Scientist: The target is the ribonuclease P protein component from Candidatus Legionella polyplacis.

Target sequence: MYFFGKSRRIFKTKDFELVFRNSERMVVFCFILLFWKNLLGDTSRLGIVLSKRIIKKSCNRNNIKRLIKETFRLITFINNLDIVILVNAKIVGLSNQCVIYILNDVWKKIQKINI

Starting minibinder: RKKKIKKLLADIKELKAEVKKIFDDNDDPSEEVKIITKKLMDRAFPLFFQFFDLIADDDDGFSDDDDDDDDDDLDEIFDLLFDLMYNLFKFLKQ

The two are predicted to dock like this:
Amino acid sequence: MYFFGKSRRIFKTKDFELVFRNSERMVVFCFILLFWKNLLGDTSRLGIVLSKRIIKKSCNRNNIKRLIKETFRLITFINNLDIVILVNAKIVGLSNQCVIYILNDVWKKIQKINI
Amino acid sequence: RKKKIKKLLADIKELKAEVKKIFDDNDDPSEEVKIITKKLMDRAFPLFFQFFDLIADDDDGFSDDDDDDDDDDLDEIFDLLFDLMYNLFKFLKQ
């Protein structure tokens, strides 16, 4: 339930160690992103990590997840990527348009790295 | 499980305090600060692995709602890890 849209087999301890050793990282005001090439998968995958204590209302959590998923679906990666995005409470103070702008900028930067 | 969560929380708080001292003392990254930051990152990765391992266990079997205190500790761990990784990545990007 904390990781959405991903198989838990990818997040076993050995898989996480390989990810951290080989992952690229991006840090933005309200997000930390970890991403790597997934040569085993057929498509890019997205894992979203949110704190229920910081974003207490489920409607806010669902809205943030929706914005992340919708902007992610609009971008095309040349290689299949597994992406984990960690979301901080600072996002609650931002408008949806601001969050979308930040997310689109993030996705475009990741896309350029994997050309 | 509760013992692992409390130990993880304590370890993160200790490491965050060390990072804060280094961050407060240094405006510009020197080579010595970068070496220390890399060592702190090497200590942070196992804590992050332990956190993800704890989250995966929650997905595997059950939600026993008897332990709301565990959810509070896990949320605190996430917030501390986020701040820790954010600060460390900021220094390493220099």

All structures and binding effects here come from computation, not measurement.

What happens with the binder substitutions F52L in helix 2 and D79G in helix 3?

Colleague: The mutant is level with the starting design in silico. Neither finds a well-defined position on the target, so there are no reliable contacts to compare.

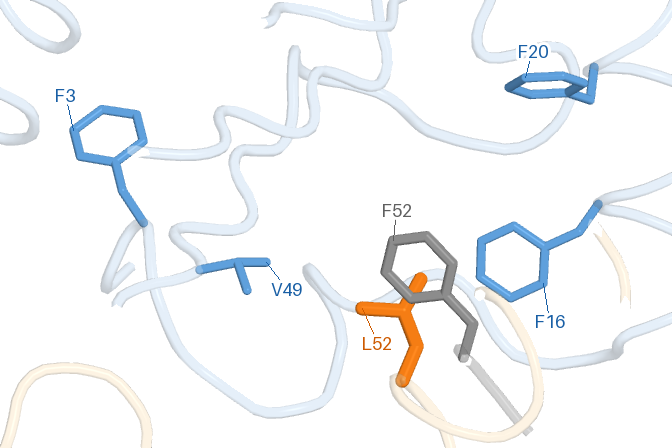
F52L near target F3, F16, F20 and V49, with the old side chain gray, the new one orange and target residues blue. Dashes in these pictures mark polar contacts in a single prediction; only those that persist from model to model count as bonds in the text.

Scientist: What about D59Y, in a loop, with D79V?

Colleague: Again there is no real change in silico. Trading these acids for more hydrophobic residues leaves the placement uncertain, and the starting design remains the parent.

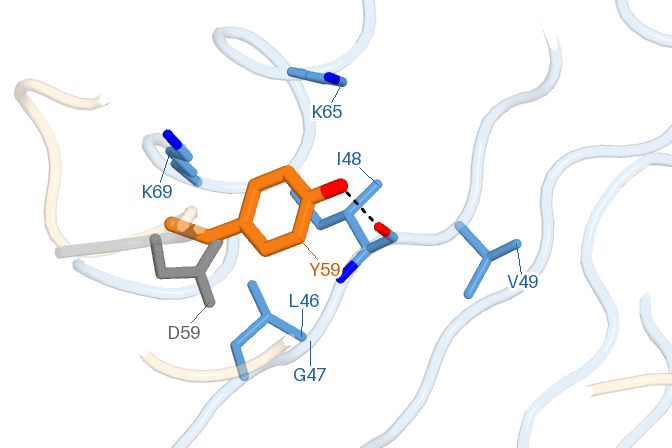
D59Y near target V49, K65 and K69, with the old binder laid onto the new pose.

Scientist: And F52L with F89I, in helix 3?

Colleague: This mutant outperforms the parent by a wide margin in silico and becomes the new parent. A defined pose appears, with L52 against target F11 and I89 on target R25, M26 and V27. Branched isoleucine may fit there better than a ring. F52L brought no gain alongside D79G, which points toward F89I, but neither is tested alone.

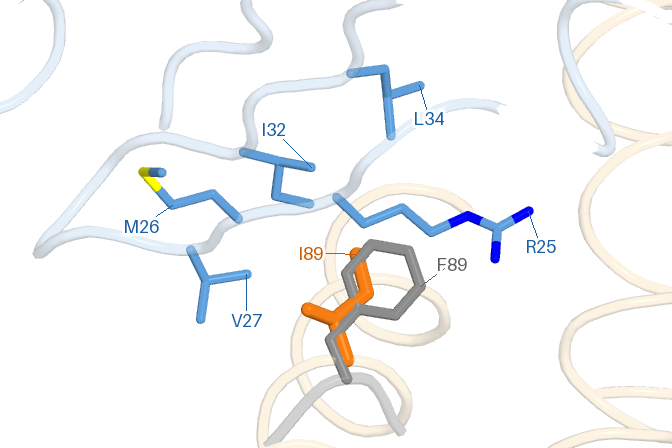
F89I beside target R25, M26 and V27.

Scientist: How do I35V and M41L, both in helix 2, fare?

Colleague: They underperform badly in silico, and the pose becomes uncertain. Neither original residue touches the target consistently, so the contacts don't explain the loss.

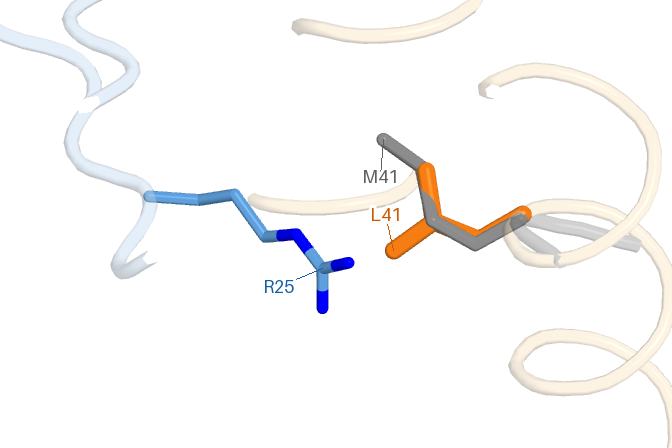
M41L near target R25, with the mutant laid onto the parent's pose.

Scientist: What do Y86V and K90V do in helix 3?

Colleague: The mutant falls far short of the parent in silico, with no reliable placement. Y86 rests on target V27 and I32 and hydrogen-bonds to the target's F29 backbone, while K90 only grazes V27. Valine has neither tyrosine's reach nor its hydroxyl, so Y86V is the likelier cause.

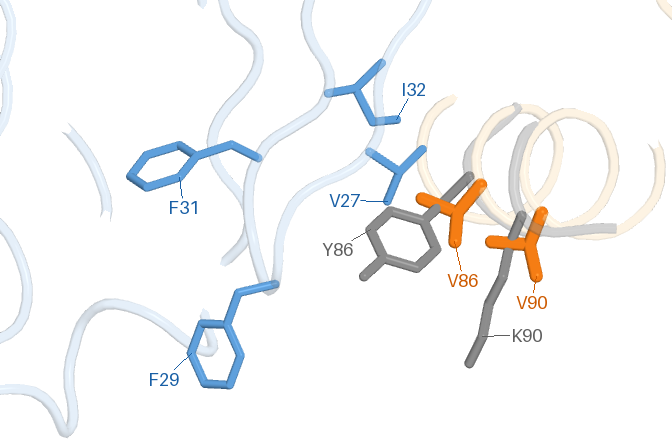
Y86V and K90V with target V27, F29, F31 and I32.

Scientist: Suppose K90R is paired with F82V, in the same helix?

Colleague: That underperforms heavily in silico and loses the defined pose. The parent's F82 ring lies against target I32, L86, V87 and N88, a largely hydrophobic patch that valine probably cannot fill. K90R keeps the charge at a marginal contact and seems the milder change.

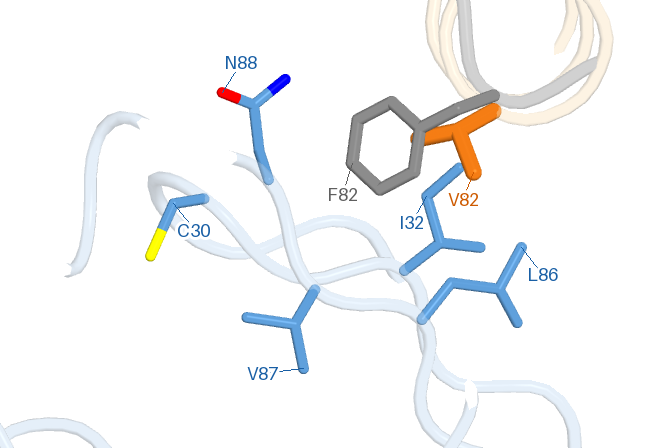
F82V near target I32, L86, V87 and N88, with the mutant laid onto the parent's pose.

Scientist: What about L52E and A56F in helix 2?

Colleague: In silico the pair underperforms by a large margin, leaving no trustworthy pose. Glutamate puts a charge where leucine meets target F11, and phenylalanine adds bulk where alanine just brushes target R8. Either could disrupt the fit.

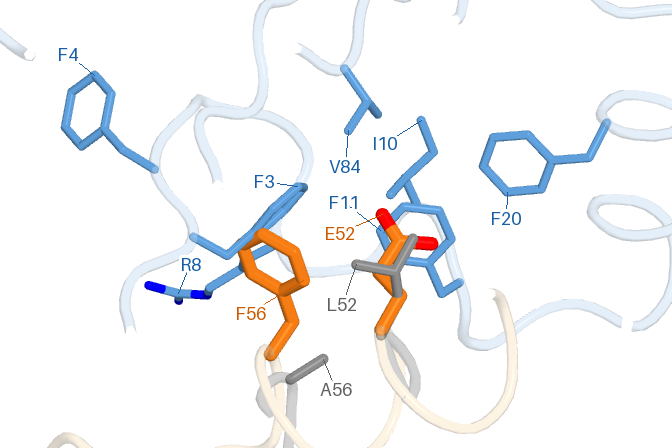
L52E and A56F near target R8 and F11, with the mutant laid onto the parent's pose.

Scientist: And D53F in helix 2 with D75N in helix 3?

Colleague: This one also underperforms sharply in silico, and its placement is unresolved. D53 has no lasting target contact, but D75 lies against target R53 and hydrogen-bonds to its backbone and to target S51. Neutral asparagine may suit that basic loop less well, though the newly hydrophobic position 53 could contribute.

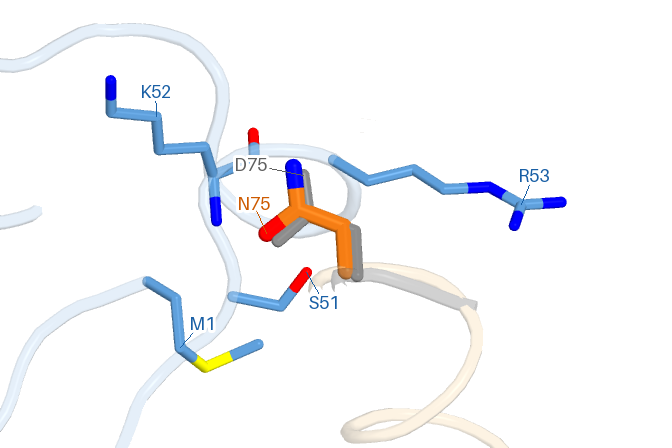
D75N near target S51, K52 and R53, with the mutant laid onto the parent's pose.

Scientist: What comes of F62W, in a loop, with K93A near the end of helix 3?

Colleague: It ties with the parent in silico, so the parent stays. Neither ring at 62 engages the target steadily. Alanine loses K93's hydrogen bond to the target's R25 backbone, suggesting that bond is dispensable.

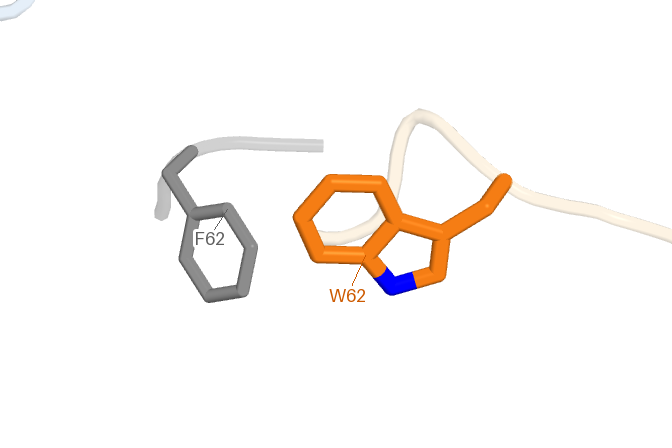
F62W, with the old binder laid onto the new pose and no target residue close enough to draw.

Scientist: How about K93N with the loop substitution D27P?

Colleague: The mutant outperforms the parent in silico, and both substitutions carry forward. N93 keeps the bond to target R25, and position 27 makes no steady contact before or after. Elsewhere, binder D71 gains a salt bridge to target K52, and binder D75 bonds to that lysine's backbone. Proline might stiffen its loop, but the two effects can't be separated.

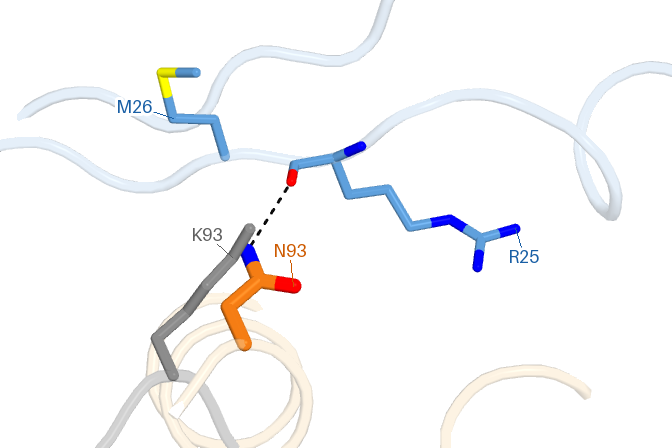
K93N beside target R25 and M26.

Scientist: What does A56E do together with F78Y, in helix 3?

Colleague: The result is about even in silico, and neither is kept. Position 56 loses its contact with target R8. F78 sits on target V49, L50, S51 and L86, whereas Y78 meets target I54 and hydrogen-bonds to the target's V87 backbone. As the pose shifts, binder D71 and D75 leave target K52 for salt bridges with R53 and K56, respectively. Gains and losses may cancel.

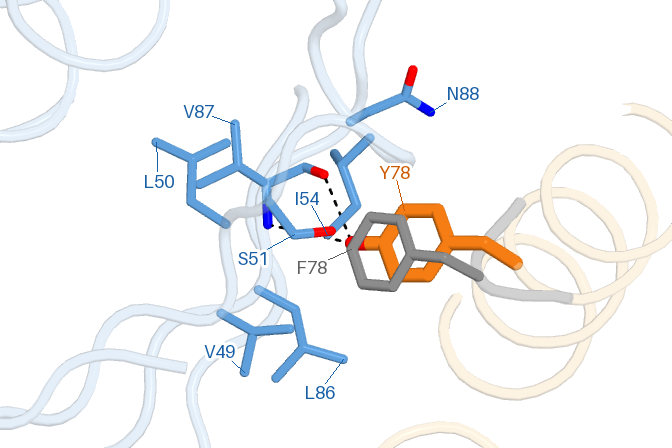
F78Y with target V49, I54, L86 and V87.

Scientist: And F49I in helix 2 with I89L?

Colleague: They underperform in silico. I49 still touches target E17 and F20, as F49 does, but L89 keeps only R25 and V27 on the target, losing M26. The binder shifts, gaining some helix 2 contacts while giving up D71's salt bridge and N93's hydrogen bond. Side-chain shape seems to matter even among hydrophobic residues.

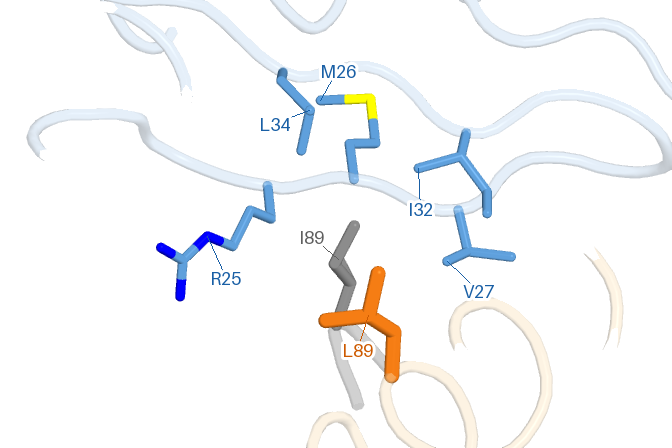
I89L with target R25, M26 and V27.

Scientist: What about L52N with D71E, in helix 3?

Colleague: The mutant underperforms severely in silico. Asparagine loses leucine's contact with target F11, and the longer glutamate merely skims target R53 instead of pairing with K52. In the shifted pose, binder F78 also leaves target L86. Both polar replacements at 52 occur in poor mutants, suggesting a hydrophobic preference, though each has a companion substitution.

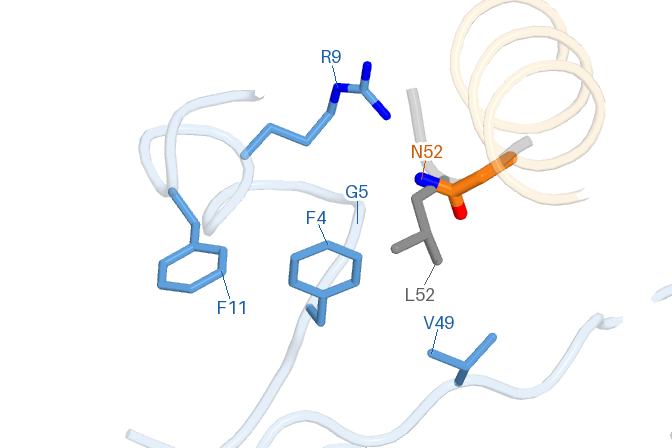
L52N near target F4, F11 and V49.

Scientist: How do D79S and F82M behave?

Colleague: They underperform greatly in silico, and the binder adopts a different pose. Serine loses D79's salt bridge to target R53. M82 abandons the ring's site around target F31, I32 and L86 for target R25 and L34, forming a backbone hydrogen bond with R25. Flexible methionine may anchor the helix poorly, and the missing charge may add to that.

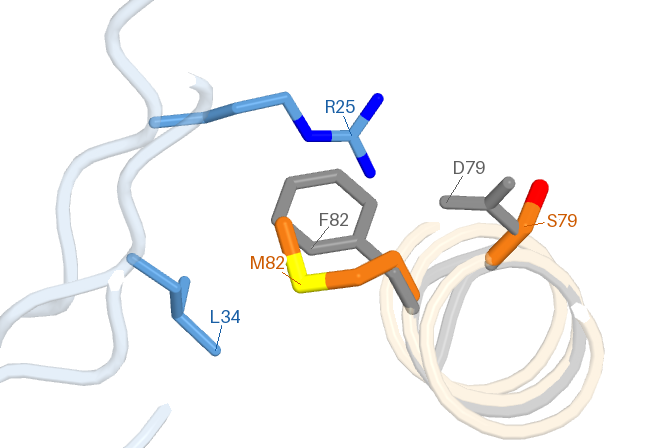
F82M and D79S with target R25 and L34, the old binder laid onto the new pose.

Scientist: And F82V with D58E, in helix 2?

Colleague: It is another large drop in silico, with no dependable pose. D58 has no persistent target contact in the parent, while F82 covers the hydrophobic patch. Every mutant replacing that ring fares much worse, which suggests it is an anchor.

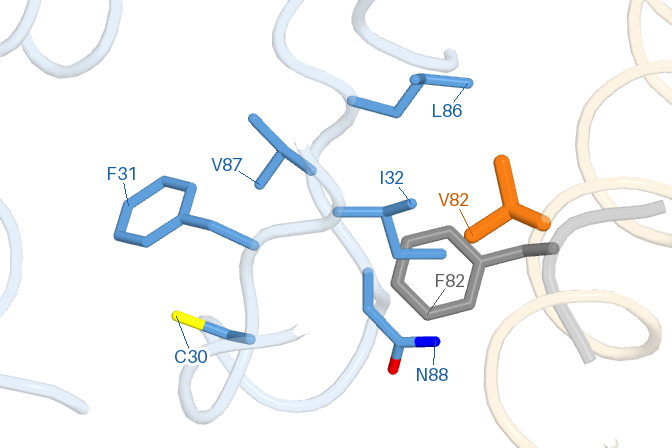
F82V with target F31, I32, L86 and V87.

Scientist: What happens when M41L is combined with F78Y?

Colleague: Together they outperform the parent in silico and are kept. L41 reaches target R25, which methionine does not steadily touch. Y78 again trades phenylalanine's contacts for target I54 and the V87 backbone bond. The pose shifts: binder D58 gains a salt bridge to target R53, while D71 loses its bridge to K52 and D75 its backbone bonds. Binder R1 and K38 also approach like charges, target R53 and R25. Neither substitution brought a gain with its earlier partner, so the benefit may depend on context.

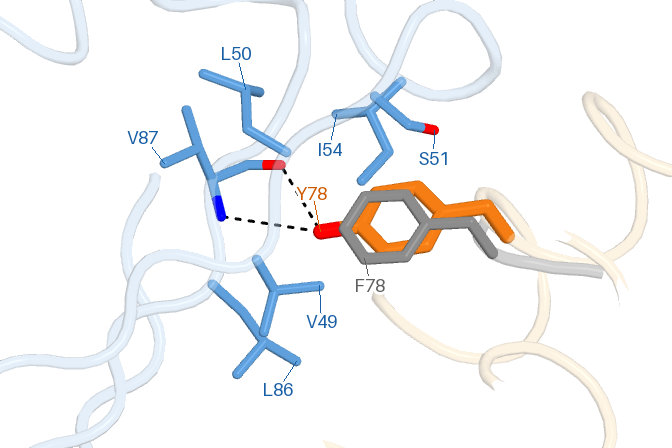
F78Y with target V49, I54, L86 and V87.

Scientist: Which design is best overall?

Colleague: That last mutant, carrying D27P, M41L, F52L, F78Y, F89I and K93N. It far outperforms the start in silico, with a confidently predicted interface.

Final sequence: RKKKIKKLLADIKELKAEVKKIFDDNPDPSEEVKIITKKLLDRAFPLFFQFLDLIADDDDGFSDDDDDDDDDDLDEIYDLLFDLMYNLIKFLNQ

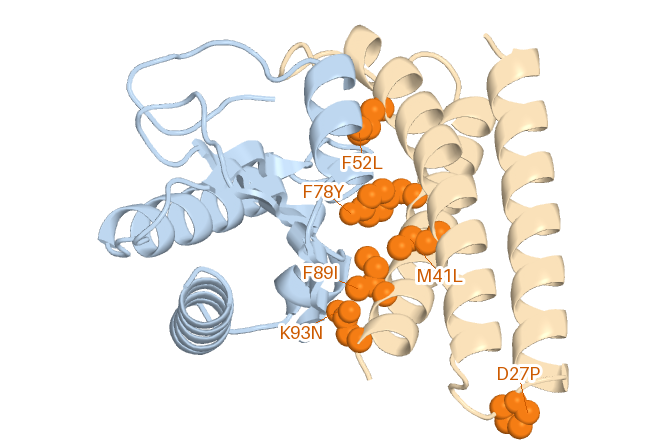
The final complex, with the target pale blue, the binder pale orange and side chains that differ from the start as orange spheres.

Scientist: So what does this target want from a binder?

Colleague: The predictions favor a hydrophobic face on helix 3, laid along the target's strands. That means phenylalanine at 82 for the patch around target I32 and L86, tyrosine at 86 and probably 78 to combine packing with backbone hydrogen bonds, and isoleucine at 89 against target R25 to V27. On helix 2, binder F45, F48 and F49 gather around target F20, and L41 meets target R25. Aspartates at 58 and 71 complement target R53, and one at 75 pairs with target K56.

The predictions disfavor shrinking the rings at 82 and 86 or removing the charge at 75. They also disfavor polar residues at 52, although L52 has no steady contact in the final pose. Since the substitutions come in pairs, these preferences for individual positions remain inferences.